Side-chain replacements in a nanobody against a CesT family chaperone

The target was a CesT family type III secretion system chaperone from Noviherbaspirillum, possibly one domain of the full protein. Its site spanned strands, helices and loops, mixing aromatic and acidic side chains.

Target sequence: MTETEFKNLCRQLSQSLGQADCESLGTSGRVQIDGIDLALFFDEQDSPDVLYCYVDMGPIPEESRLSAWEQLLVMNLLSGAKTNGVYSLDPASGHGLFVVHFMLPEKIEPETLAAAFRIYAQQAKAFQASLQEDADGGGMAGAAVSERAQFFNGMA

Starting nanobody: QVQLQESGGGLVQAGGSLRLSCTTSGLLHRLSEISWFRQAPGEEREFVGAIIIVSRITDYADSVKGRFTISRDNAKNTFYLQMNSLKTEDTAVYYCAALRPFGKPRESEYAYWGQGTQVTVSS

Structure prediction before any mutation:
Amino acid sequence: MTETEFKNLCRQLSQSLGQADCESLGTSGRVQIDGIDLALFFDEQDSPDVLYCYVDMGPIPEESRLSAWEQLLVMNLLSGAKTNGVYSLDPASGHGLFVVHFMLPEKIEPETLAAAFRIYAQQAKAFQASLQEDADGGGMAGAAVSERAQFFNGMA
Amino acid sequence: QVQLQESGGGLVQAGGSLRLSCTTSGLLHRLSEISWFRQAPGEEREFVGAIIIVSRITDYADSVKGRFTISRDNAKNTFYLQMNSLKTEDTAVYYCAALRPFGKPRESEYAYWGQGTQVTVSS
């Protein structure tokens, strides 16, 4: 994919996502969907065949850290082909992070990418909500772990 | 981890030119922006300019617009600050810094900083 194709893809994605500004995604590499920050990276010189997508899963409260980290690891086990990405941590901020690499992005329909991004935003929003519920009164019980795994997958 | 290292500082006469380098060690796709800051003795650190990696769009402080240019080496993870028409008030320690994909463009958000390189402009 060329830089020109990347910028055109970003316009089409912004249109499919209902963004009022269709130029900012290709300019900043950033978009917000339902309050969830996503970032795109593309560099024709470094990785012409890869579109990197990052999803900010939000801050992880210290009191929930161990449980949240376990949940992210379990989500990697359970999410397989559904999301085609990896749950991780941003080592500098401690935020949860979701990373997906799209190979040969010029062959992927913009509407397919837009649909995937909406799913990623929904999953991040669900994860953030589960952390707030745990902070308000949740324990680290086995039932709580099962509830979080179900919550992250949205269908489990 | 991403590490940044500046080079190319030195002594130059007013009206002269100097090119600073910022070499990144690490995966470029973990960064959204490379920026230059400077700090003169006894002053607060100030923004000089930035390049957005995905678009190569640059932005500059008003004090350096038209004189300074940020660019990237096509074959390397190296970013340049070309400084032309230098003035004595450009004397400072220059730092390169990097934002992560979700960092906002403010000084407290830059996750990675170089050690700095001294630029001295004599009259």

Residues are numbered sequentially along each chain, not by an antibody scheme. No experiments stand behind these structures and binding outcomes; all are predictions. Each mutant was made from, and compared with, the working design, the best one up to that point.

When L28S was put into the binder's CDR1, predicted affinity fell. Leucine had rested against target F41, and the mutant could not be placed reliably. Small, polar serine probably left that aromatic ring poorly covered.

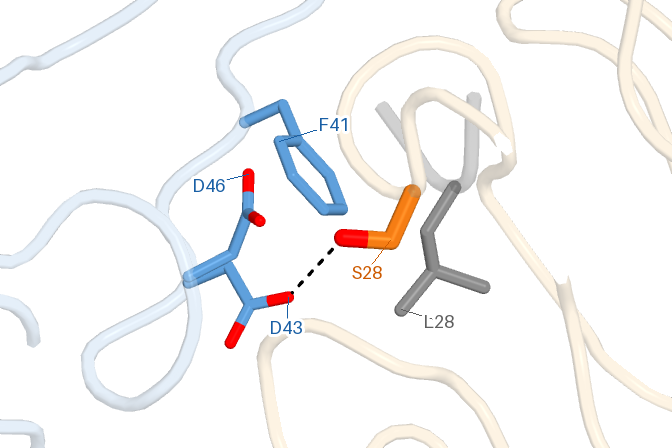
L28S near target F41, D43 and D46, with the old side chain gray, the new one orange and target residues blue. In every panel, a dashed line is a polar contact in that particular model; some don't hold up in repeat predictions, and the text doesn't count them.

The predicted effect of V54F/S55Q in CDR2, together with K104Y in CDR3, was detrimental. Binder V54 had contacted target F41, S55 had hydrogen-bonded to the backbone of target T27, and K104 had only grazed target R30. The new binding geometry was uncertain. Larger side chains may have crowded CDR2, but no single replacement could be blamed.

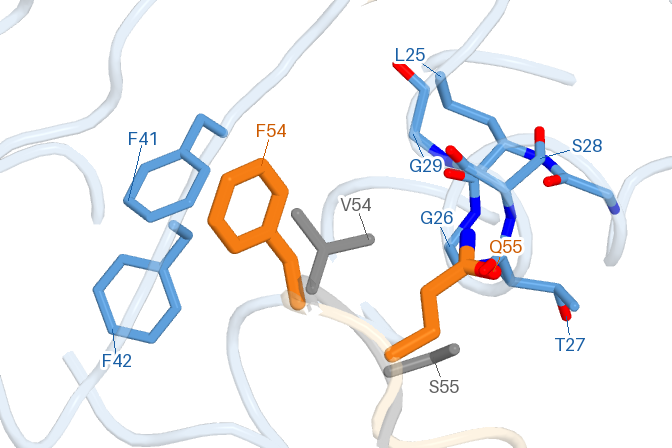
V54F/S55Q laid onto the earlier design's pose, near target L25, T27, F41 and F42.

For the F102E mutant, the interface was predicted to bind worse. This CDR3 phenylalanine had lain across target D37, L38, A39, Y54, V55, D56 and L97. No dependable pose emerged for glutamate, which would plausibly lose nonpolar packing and be repelled by the two aspartates.

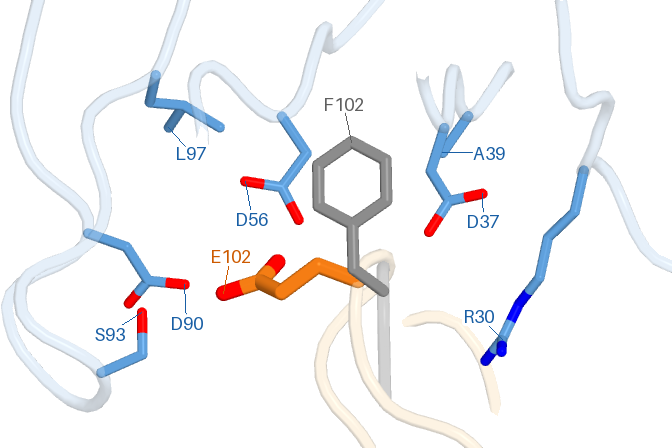
F102E laid onto the earlier design's pose, near target D37, A39, D56 and L97.

With S32V in CDR1, predicted affinity dropped. Serine had hydrogen-bonded to target R30, which valine's side chain cannot do. That loss was a likely cause, although the mutant's placement remained unclear.

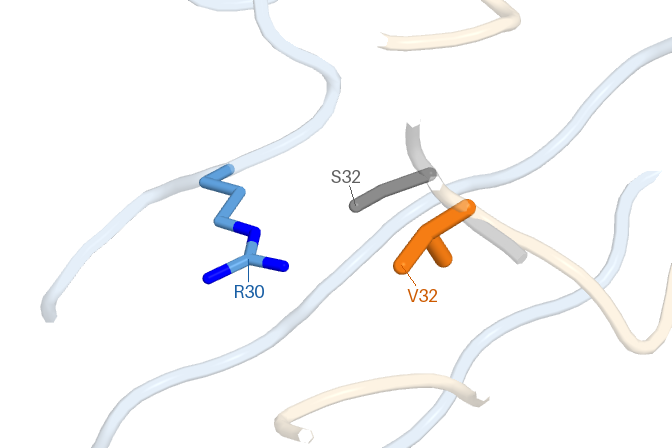
S32V beside target R30.

The computed effect of I57Q in CDR2 was favorable. Both isoleucine and glutamine lay against target T27, while framework N74 lost its packing against target Q45. Glutamine may suit a polar neighbor better, but the contacts did not explain the gain. This mutant became the working design.

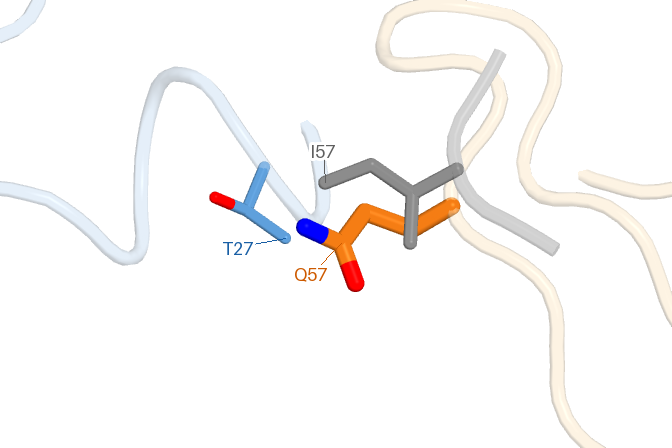
I57Q beside target T27.

The P101R mutant, altered in CDR3, was predicted to bind better. Proline had touched target Y54. Arginine kept that contact, reached A39, made a backbone hydrogen bond to R30 and took over the salt bridge to target D90 from binder R100. Binder H29 also shifted, leaving target Y52 and trading its backbone hydrogen bond with target Y54 for another bond to that residue. Arginine's long, positively charged side chain probably suited the nonpolar patch and its acidic edge. P101R joined I57Q in the working design.

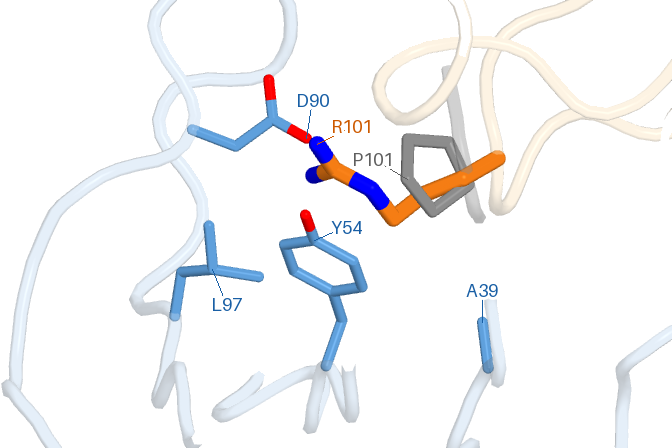
P101R among target A39, Y54, D90 and L97.

When H29Y was introduced into CDR1, predicted affinity fell sharply. Histidine had sat against target F41 and Y54, hydrogen-bonding to the latter. The mutant had no trustworthy pose, but tyrosine's longer ring system may not have fitted there.

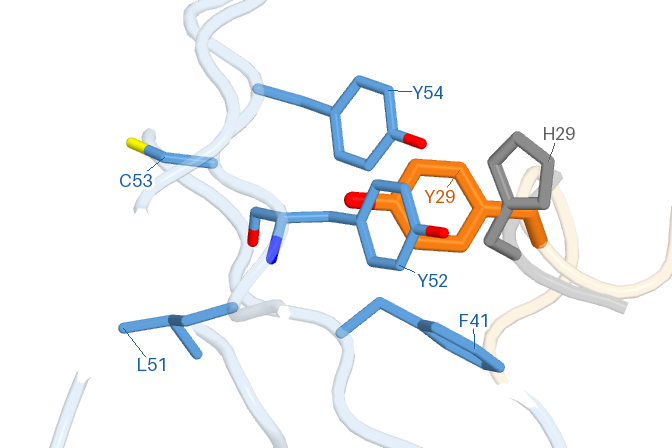
H29Y laid onto the earlier design's pose, near target F41, Y52 and Y54.

The predicted effect of H29W was strongly detrimental, again with no settled placement. Tryptophan has a ring nitrogen that can donate a hydrogen bond, but it is much bulkier than histidine. More aromatic surface was apparently no substitute for histidine's fit against target F41 and Y54.

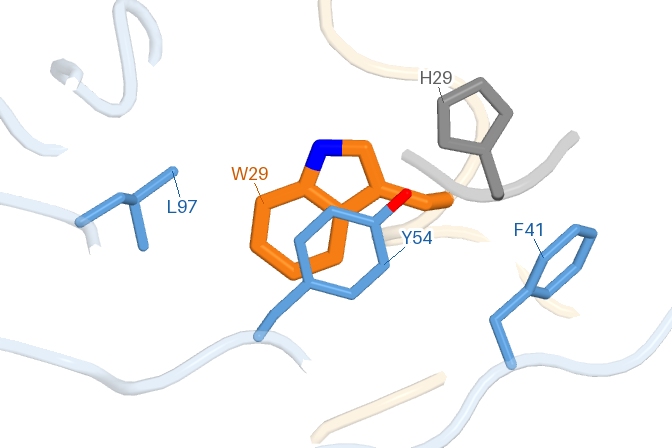
H29W near target F41, Y54 and L97.

For the R101I mutant, modelled binding was weaker. Isoleucine retained the backbone bond to target R30 and the packing on A39 and Y54, but could not pair with D90. Binder R100 recovered that salt bridge and H29 regained its earlier contacts, while binder L28 lost target F41 and binder V54 lost target F6. Arginine's advantage here may therefore have involved both its charge and the seating of the other loops.

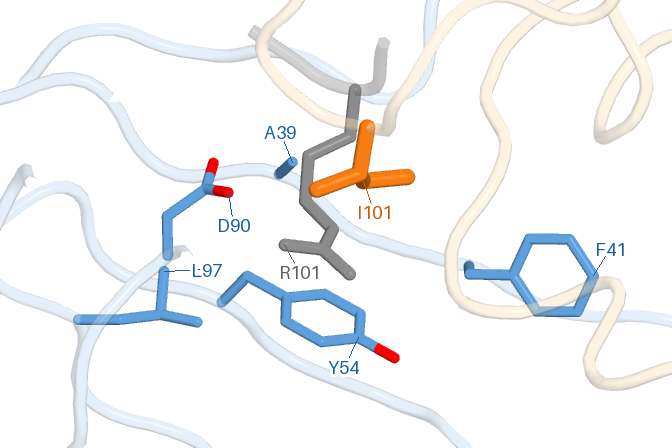
R101I among target A39, F41, Y54 and D90.

With G103S in CDR3, predicted affinity held about level. Serine made the backbone hydrogen bond to target R30 just as glycine had, and binder H29 picked up target Y52. A bond made through the backbone could apparently tolerate a small side chain. The working design kept glycine.

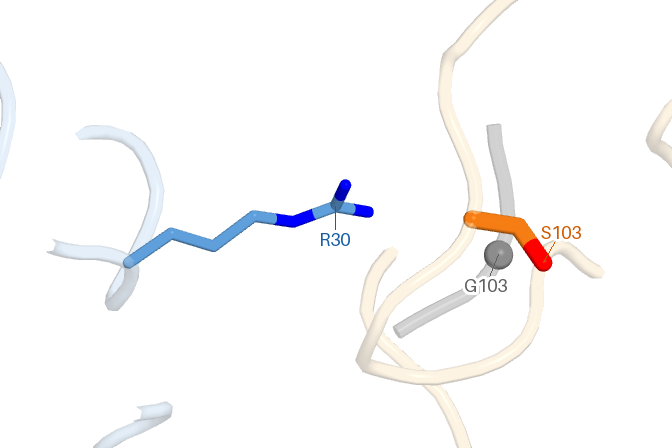
G103S beside target R30.

The computed effect of F102P was severely detrimental. Phenylalanine had covered target D37 to A39 and Y54 to D56, and the mutant's position could not be established. Proline probably lacked the reach to fill this patch and may also have distorted CDR3.

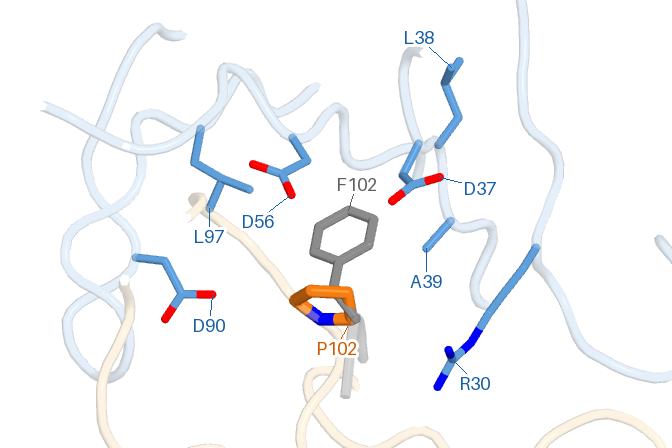
F102P laid onto the earlier design's pose, near target D37, L38, A39 and D56.

The H29N mutant was predicted to bind far worse, and its pose was unresolved. Asparagine can mimic some of histidine's hydrogen bonding but has no ring to set against target F41 and Y54. Together with the tyrosine and tryptophan results, this suggested a need for a compact, polar ring.

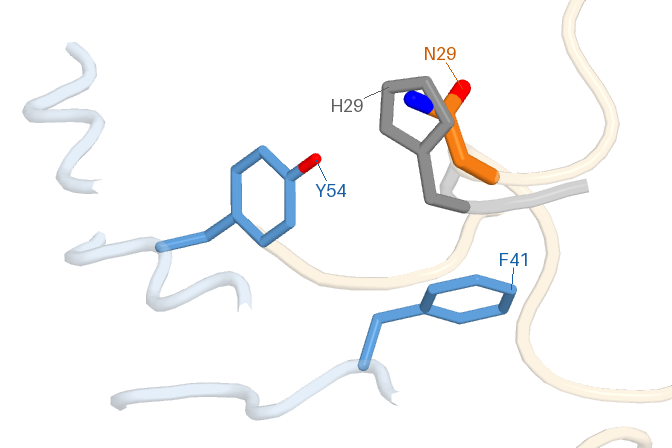
H29N laid onto the earlier design's pose, near target F41 and Y54.

When S55L/R100Q/Y112H went into the binder, predicted affinity dropped steeply, and no reliable complex was obtained. In the working design, R100 had only brushed target R30 and A92, and Y112 had only brushed A92. Losing the hydrogen bond from binder S55 to the target T27 backbone was thus a plausible cause, though it was not tested alone.

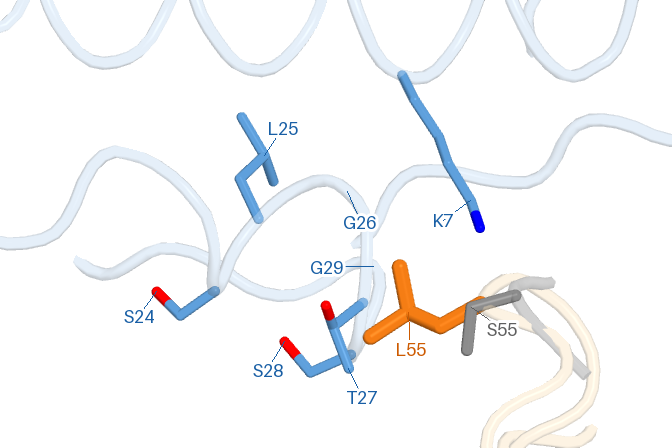
S55L laid onto the earlier design's pose, near target L25, G26, T27 and S28.

The predicted effect of I52S/G103P/Y112F was also strongly detrimental, leaving the binding mode in doubt. I52 in CDR2 had leaned on target T27 and S28, G103 had bonded to target R30, and Y112 had been marginal. Serine could have thinned the packing, and proline could have bent the backbone away from R30, but their effects could not be separated.

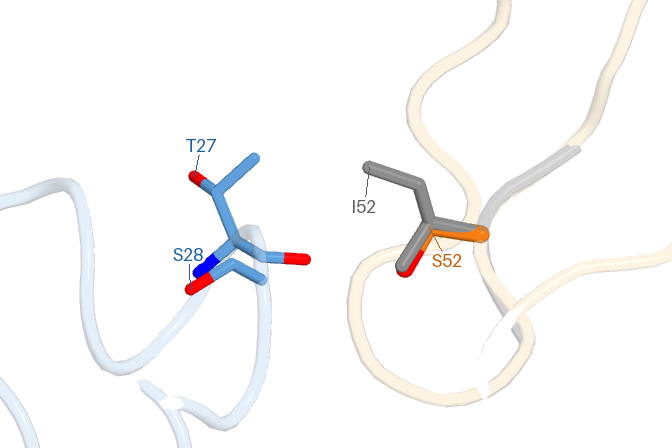
I52S laid onto the earlier design's pose, beside target T27 and S28.

For the V54I/R101P/F102L mutant, the interface was predicted to bind far better. Where binder V54 had touched target F6, isoleucine reached F6, T27 and F41. L102 covered the same target residues as phenylalanine had. The restored P101 kept target Y54 but gave up arginine's other contacts, while binder R100 resumed the salt bridge to target D90, and H29 regained target Y52 and its backbone bond to Y54. Fuller packing in CDR2 and a better-shaped side chain at 102 may have contributed, but none of the three could be credited alone. This became the working design, even though it undid a replacement that had helped in another background.

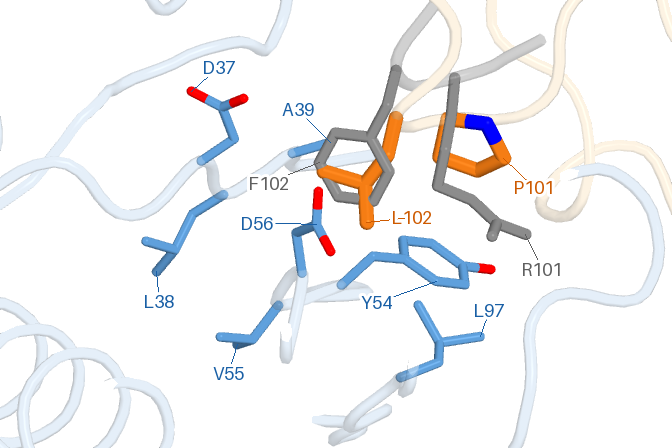
F102L and R101P against target D37, L38, A39, Y54, V55, D56 and L97.

With I54P in CDR2, predicted affinity fell sharply. Isoleucine's packing against target F6, T27 and F41 gave way to glancing contacts with E3, F6, L40 and F42. Proline probably filled the space poorly and constrained the loop, so isoleucine stayed.

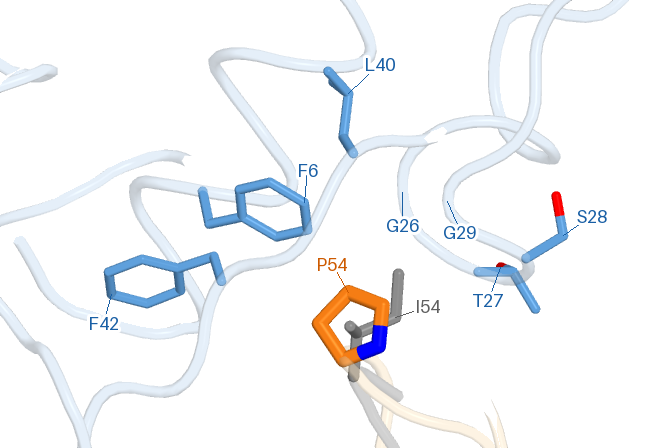
I54P near target F6, T27, L40 and F42.

The best design overall carried V54I/I57Q/F102L relative to the start. It was predicted to bind far better than the starting nanobody, with a confidently modelled interface.

Final nanobody: QVQLQESGGGLVQAGGSLRLSCTTSGLLHRLSEISWFRQAPGEEREFVGAIIIISRQTDYADSVKGRFTISRDNAKNTFYLQMNSLKTEDTAVYYCAALRPLGKPRESEYAYWGQGTQVTVSS

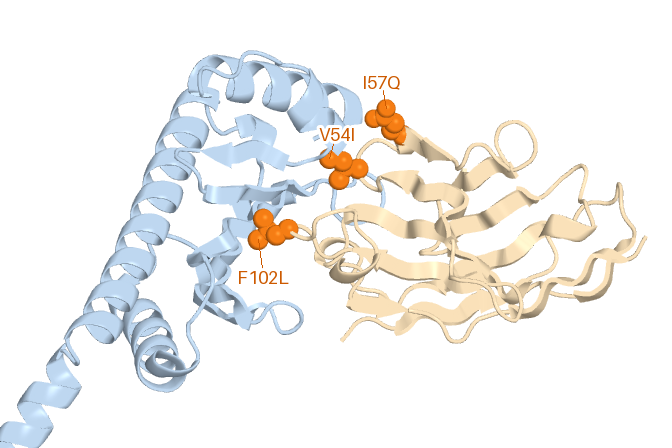
The whole final complex, with the target pale blue, the binder pale orange and side chains that differ from the start as orange spheres.

The predictions favored nonpolar side chains of moderate size over the target's strands and around F41: leucine at binder 28, isoleucine at 54 and leucine at 102, the latter two supported as part of a combination. They favored histidine at binder 29 against target F41 and Y52, serine at 32 for bonding to target R30, and glutamine at 57 beside target T27. Serine at binder 55 also appeared worth keeping, though it was only replaced alongside other residues. Target D90 paired with an arginine at binder 100 or 101, and in the best design binder R56, R72 and K104 met target E3, D43 and D37, respectively. Binder 103 tolerated glycine or serine. The predictions argued against an acid at binder 102, proline at 54 or 102, serine at 28, valine at 32, and either a larger ring or a ringless amide at 29.